# Shaping a nanobody against an acyl carrier protein

A small, acidic protein poses a chemical problem for any binder: its nonpolar side chains are worth covering, but the charged and polar groups among them are costly to strip of water unless they find new partners. The target here is such a protein, an acyl carrier protein from an uncultured Draconibacterium species, and the binder is a 116-residue nanobody.

Target sequence: MTTTEQTQKIRDFLINHIGSDKFSDKEDLFKQGLVNSLFAMELVNFIETEFGFEISNEDLKLDNFRSVDALNTLVLKNKN

Starting nanobody: QVQLVESGGGLVRTGGSLRLSCAASGSIRNAIYLKWYRQAPGLQREWIATIYFRRPPKYASSVEGRFTGSRENEETVYLYLNNLEPEDTAVYYCEVYGFFGVGPYWGQGTQVTVSS

Residues are numbered sequentially along each chain, without an antibody numbering scheme. All structures and outcomes are computed predictions, and none is a measurement. Each round makes replacements in the parent sequence, the best design so far, and is judged against it. The starting nanobody has no reliably modelled position on the target.

## The binding loops and the target's helical face

The first round combines I32L in CDR1 with G103D in CDR3; neither original residue has a known contact. For binding to the target, the pair is predicted to be harmful. The variant also lacks a dependable placement, so no contact explains the loss.

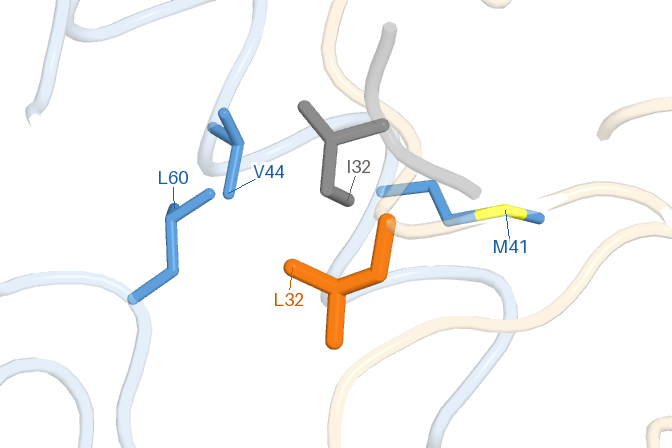
I32L is shown near target Met41, Val44 and Leu60, with the old side chain gray, the new one orange and target residues blue. These views use one predicted model apiece and draw its polar contacts as dashes; only those that persist from model to model count as bonds in the text.

Y52N and F53L replace neighbouring aromatic residues in CDR2, whose partners are likewise unknown. These mutations are predicted to compromise affinity. Both side chains become smaller, but with the complex still uncertain, the cause cannot be traced.

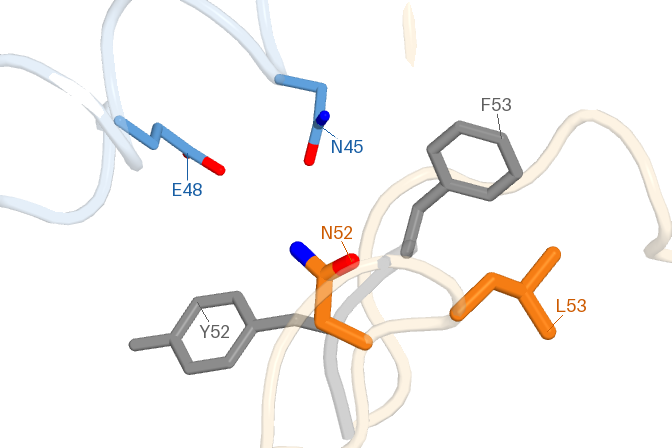
Y52N and F53L appear with target Asn45 and Glu48, the old binder laid onto the new pose.

K35G removes a positive charge from CDR1, and R55K exchanges one basic residue for another in CDR2, again without established contacts. Set against the parent sequence, this variant is a weaker predicted binder. It remains unplaced, although losing a cation could plausibly matter against an acidic target.

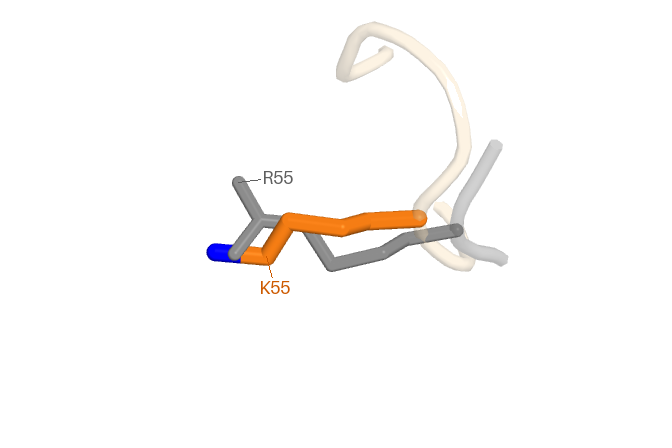
R55K is shown with the old binder laid onto the new pose and no target residue near enough to draw.

Next come R29A and Y33R, both in CDR1 of the still unplaced nanobody. Predicted binding improves, and both replacements enter the parent sequence. A defined complex now emerges. Binder Arg33 forms salt bridges with target Glu48 and Glu54, packs against Glu54, and hydrogen-bonds to Asn57 and the backbone of Ile55, while binder Ala29 only grazes target Met41. Arginine's charge and multiple hydrogen-bond donors suit this acidic cluster and probably account for the gain, though the two replacements are not separated.

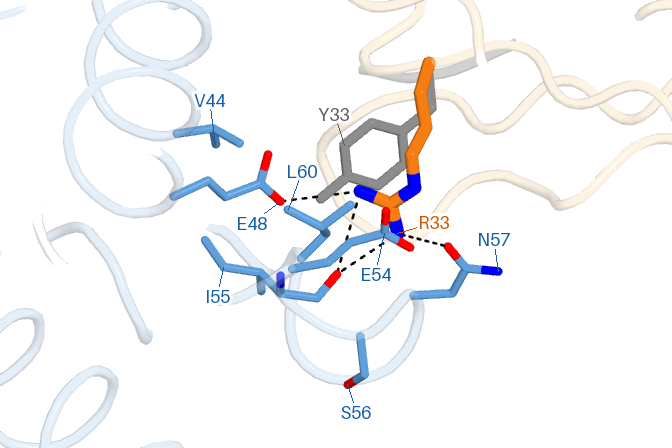
Y33R is shown among target Val44, Glu48, Glu54, Ile55, Ser56, Asn57 and Leu60.

## Around target Glu48 and Glu54

R33N replaces that arginine, and Y52V replaces a tyrosine that brushes target Glu54. The resulting nanobody is predicted to bind far more loosely than the parent sequence, and its placement becomes unreliable. Asparagine can donate hydrogen bonds, but it is short and neutral, so it probably cannot span the two glutamates.

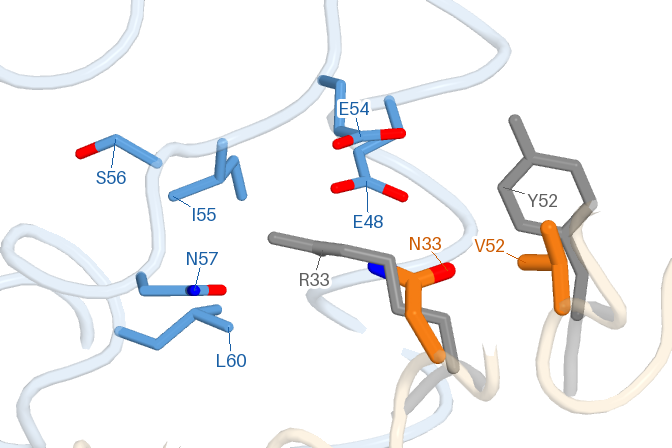
R33N and Y52V are laid onto the earlier pose beside target Glu48, Glu54, Ile55, Ser56, Asn57 and Leu60.

I32F enlarges a residue packed against target Met41, Val44 and Leu60, while R33F replaces the salt-bridging arginine. Their predicted effect is to weaken binding greatly, and no credible complex remains. Phenylalanine offers the glutamates neither charge nor hydrogen bonds, and a ring at position 32 may also crowd its neighbours.

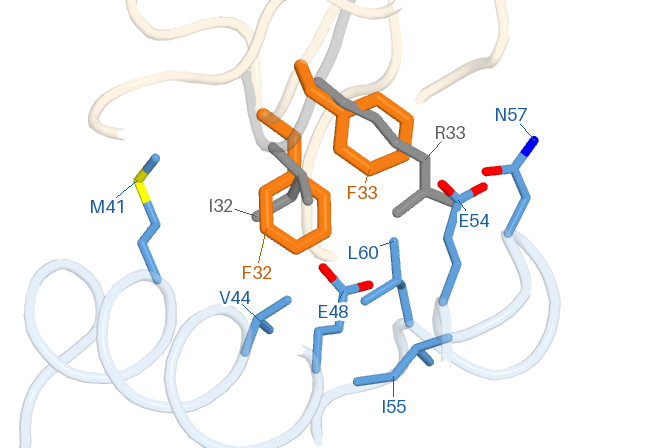
I32F and R33F are laid onto the earlier pose near target Met41, Val44, Glu48, Glu54, Ile55, Asn57 and Leu60.

## CDR3 and the surface around target Leu60

I32E alters the same packed isoleucine. Its companion, Y97F, changes a tyrosine that lies against target Asn57 and Leu60 and hydrogen-bonds to the Asn57 backbone. In the prediction, the pair is harmful to binding, and the placement is again uncertain. Burying a carboxylate among nonpolar residues is a likely cost, to which losing the tyrosine hydroxyl may add.

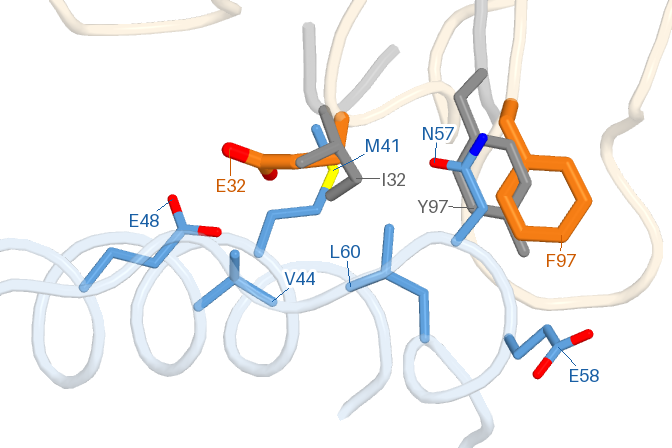
I32E and Y97F are shown with target Met41, Val44, Glu48, Asn57, Glu58 and Leu60.

G103E and P104A change CDR3 residues that make no lasting contact with the target. The mutations boost predicted affinity and are carried forward. Neither new side chain engages the target, but binder Phe99 now packs against target Met41, while Arg33 loses its hydrogen bond to target Asn57. Replacing a glycine and a proline may reshape the loop, making the benefit indirect.

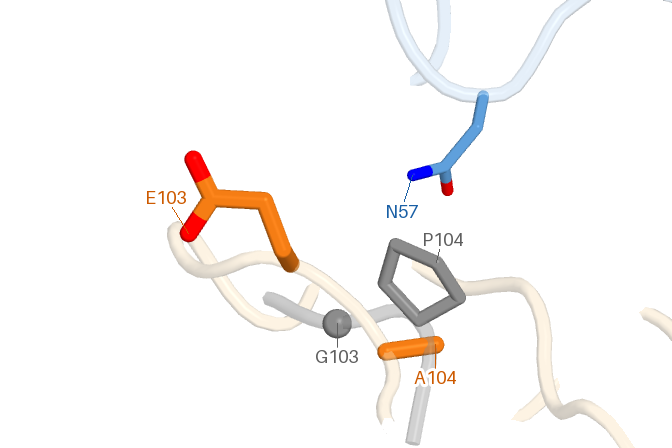
G103E and P104A are shown with target Asn57.

R55G removes a side chain that forms a salt bridge with target Glu48, hydrogen-bonds to Asn45 and packs against Asn45 and Thr49; A104G trims a residue with no steady partner. This variant is a much weaker predicted binder than the parent sequence and has no dependable placement. Glycine can reproduce none of the arginine's interactions, which makes R55G the likelier cause.

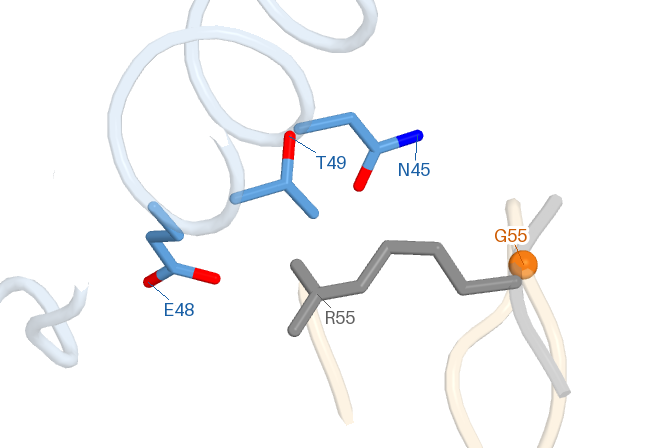
R55G is laid onto the earlier pose beside target Asn45, Glu48 and Thr49.

I32V shortens the residue resting on target Met41, Val44 and Leu60, and F100G removes a ring with no consistent target contact. Computed binding improves, and the parent sequence takes both replacements. Val32 keeps the same partners, Gly100 has none, and binder Arg33 regains its hydrogen bond to target Asn57. A compact, branched side chain seems sufficient at position 32, and dropping the ring may let CDR3 settle, but neither effect is isolated.

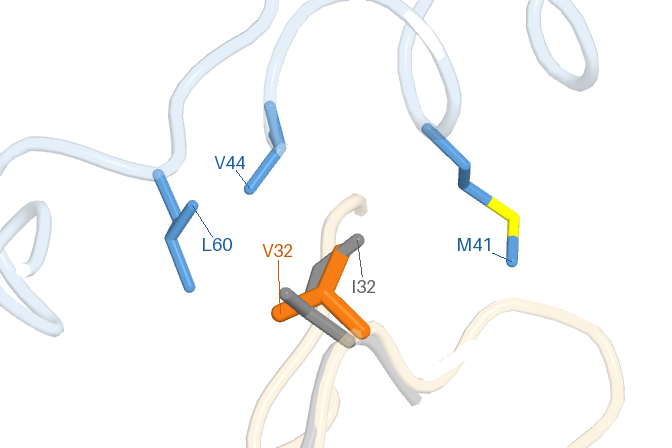
I32V is shown against target Met41, Val44 and Leu60.

R54Y replaces the arginine paired with target Glu42. F99I changes a ring that packs against target Ala40, Met41, Val44, Leu60, Lys61, Leu62 and Phe65. The resulting binder is predicted to be far looser. Tyr54 lies on target Met41 and Asn45 without a salt bridge, and Ile99 no longer reaches Met41, Leu60 or Lys61. Binder Val32 and Phe53 also lose packing. Both the missing charge and the less complete nonpolar cover probably contribute.

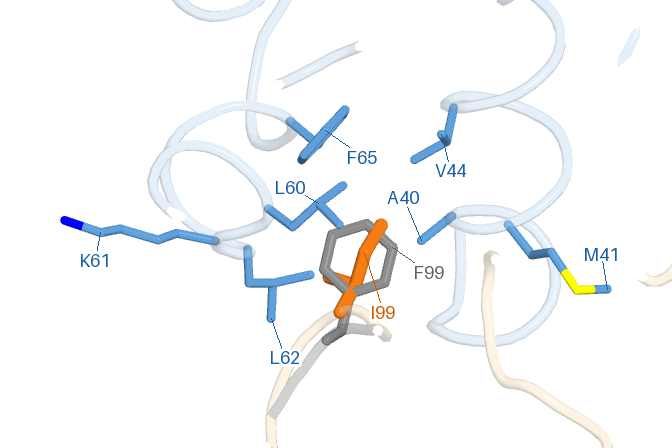
F99I is shown among target Ala40, Met41, Val44, Leu60, Lys61, Leu62 and Phe65.

R55S shortens the arginine that engages target Asn45, Glu48 and Thr49, and Y97Q replaces the tyrosine lying on target Asn57. Together they weaken predicted binding sharply. Gln97 still packs against Asn57 and Ser55 still hydrogen-bonds to Asn45, but the Glu48 salt bridge from position 55 is gone, as are some contacts of binder Arg33 and Phe53. This suggests that position 55 needs reach and charge as well as a hydrogen bond.

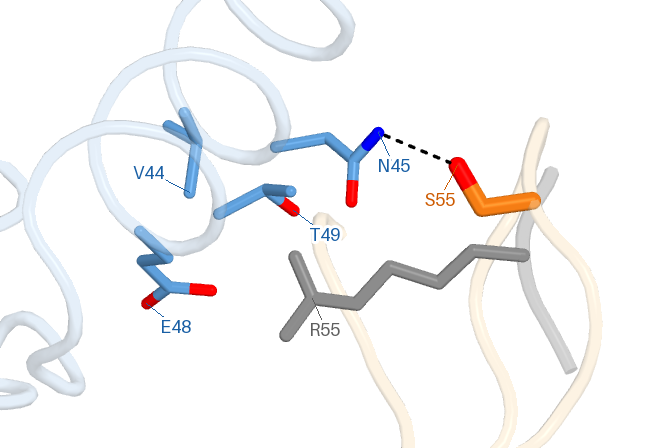
R55S is shown with target Val44, Asn45, Glu48 and Thr49.

Y97S changes the same tyrosine on target Asn57, while G98L adds a side chain where glycine only skims target Leu60. The pair is predicted to be beneficial and joins the parent sequence. Ser97 hydrogen-bonds to Asn57, and Leu98 still only skims Leu60. Binder Gly100 gains a backbone-to-backbone hydrogen bond with Leu60, although Phe99 withdraws from target Met41 and Lys61. The advantage may lie in a loop conformation that permits these hydrogen bonds.

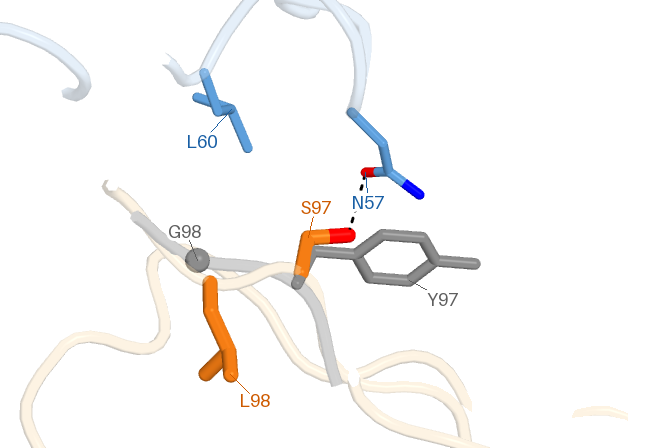
Y97S and G98L are shown with target Asn57 and Leu60.

## The margins of CDR2 and CDR3 and their neighbours

P56D and V102S replace residues with no persistent target contact. These mutations compromise predicted affinity. Asp56 makes no steady contact, and Ser102 merely brushes target Asn57 and Glu58, so the contacts do not explain the decline.

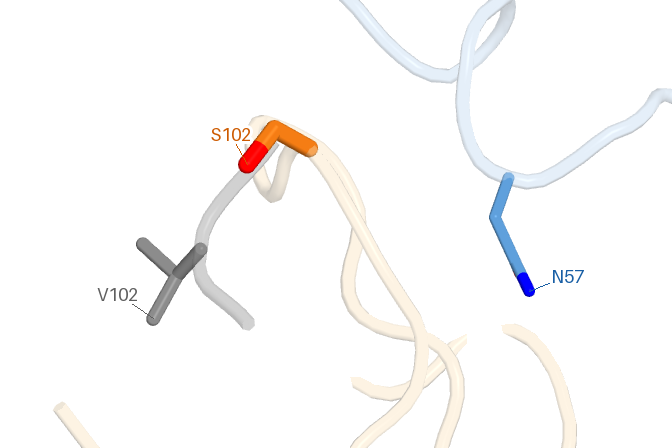
V102S appears near target Asn57, with the old binder laid onto the new pose.

P56D is next paired with K58L, at another CDR2 position that does not engage the target. Against the parent sequence, the variant is a far weaker predicted binder. The new residues stay out of contact, yet the interface shifts: binder Tyr52 gains interactions, while Arg33 and Arg55 lose hydrogen bonds and Phe53 leaves target Glu42. Losing proline's rigidity may disturb CDR2, and both replacements make the loop less positive near an acidic surface.

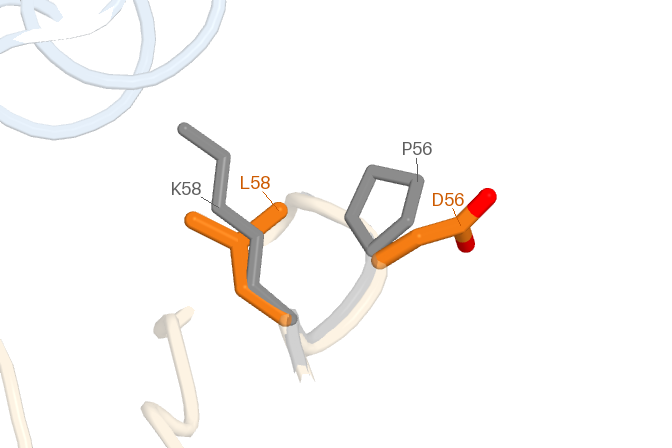
P56D and K58L are shown with the old binder laid onto the new pose and no target residue near enough to draw.

V102S and A104G alter two CDR3 residues without steady target partners. Predicted binding holds about level, and the parent sequence is retained. Ser102 stays clear of the target, and Gly104 only grazes target Asn57. This apparent tolerance points to P56D and R55G as the main liabilities in the earlier rounds containing these replacements.

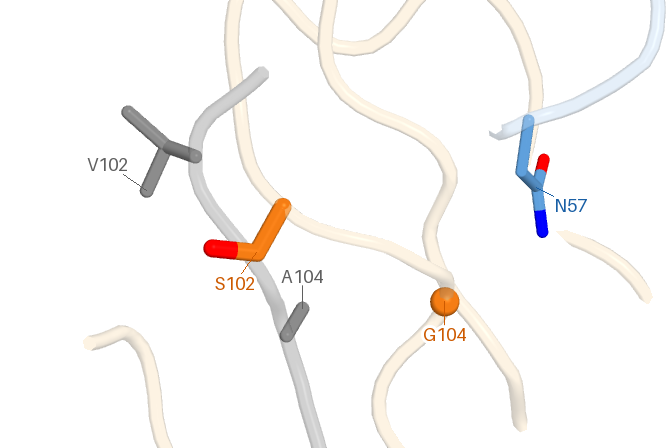
V102S and A104G appear near target Asn57, with the old binder laid onto the new pose.

N30D changes a residue in slight contact with target Met41, and F99L replaces the ring on target Ala40, Val44, Leu60, Leu62 and Phe65. The result is a much looser binder in the model. Asp30 brushes target Ser37, and Leu99 picks up Lys61 but loses Ala40 and Val44. Binder Arg55 also loses its bonds to target Asn45 and Glu48. Like isoleucine, leucine seems too small to cover the patch, though the added negative charge may share the blame.

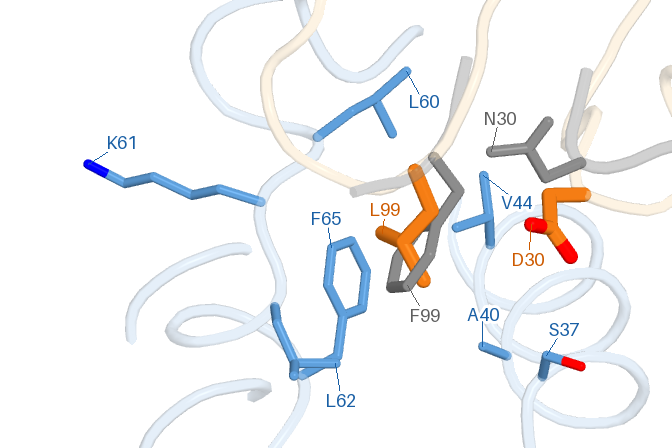
N30D and F99L are shown with target Ser37, Ala40, Val44, Leu60, Lys61, Leu62 and Phe65.

R54A removes the arginine paired with target Glu42, alongside P56D at the noncontacting proline. Their computed effect is to weaken binding substantially. Ala54 packs against target Glu42 and Asn45, with a backbone hydrogen bond to Asn45, but the salt bridge is lost and binder Phe53 leaves target Met41 and Glu42. As with tyrosine at position 54, packing appears a poor substitute for charge, although P56D complicates the comparison.

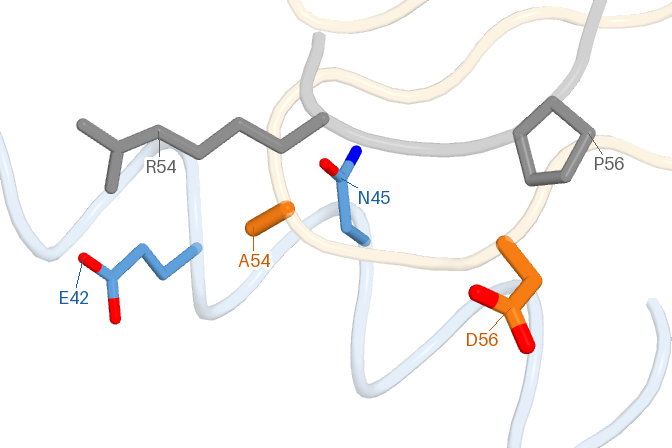
R54A and P56D are shown with target Glu42 and Asn45.

P56D is also combined with A104G, both at positions lacking stable contacts. For binding to the target, the pair is predicted to be harmful. Neither new residue engages the target. Since A104G is tolerated alongside V102S, the inference again falls on position 56, perhaps through loop shape or charge.

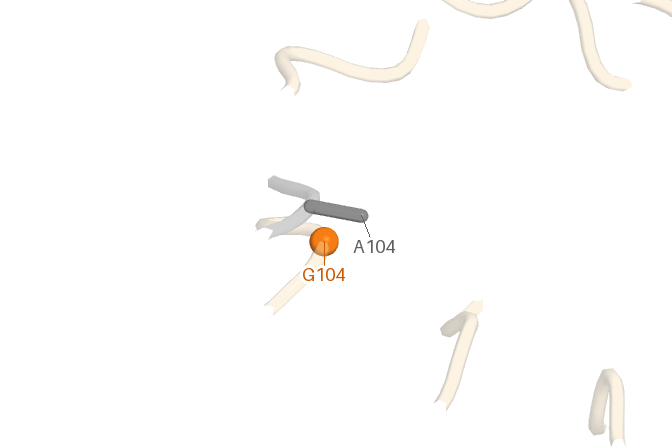
A104G is shown with no target residue near enough to draw.

## What the target asks of a binder

The best design carries R29A, I32V, Y33R, Y97S, G98L, F100G, G103E and P104A. It is predicted to bind far better than the starting nanobody, with moderate confidence in the modelled interface.

Final nanobody: QVQLVESGGGLVRTGGSLRLSCAASGSIANAVRLKWYRQAPGLQREWIATIYFRRPPKYASSVEGRFTGSRENEETVYLYLNNLEPEDTAVYYCEVSLFGGVEAYWGQGTQVTVSS

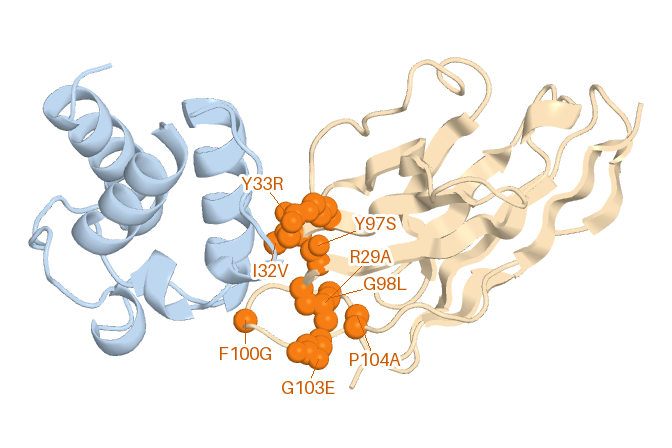
The whole final complex is shown with the target pale blue, the binder pale orange and side chains that differ from the start as orange spheres.

The predictions favor long, positive side chains facing the target's glutamates: Arg33 between Glu48 and Glu54, Lys35 at Glu54, Arg54 at Glu42, and Arg55 at Glu48 and Asn45. Beside these, they favor nonpolar cover of the right size, with compact Val32 on target Met41, Val44 and Leu60, Phe53 on Leu38, Met41 and Glu42, and aromatic Phe99 across Ala40, Val44, Leu60, Leu62 and Phe65. Small CDR3 residues complete the interface, Ser97 hydrogen-bonding to target Asn57 and the Gly100 backbone to that of Leu60.

Because every replacement is tested with a partner, these preferences remain inferences. The predictions argue against neutralizing the interface arginines, placing bulk or charge at binder position 32, shrinking Phe99, or exchanging Pro56 for aspartate, even though that proline makes no steady contact with the target.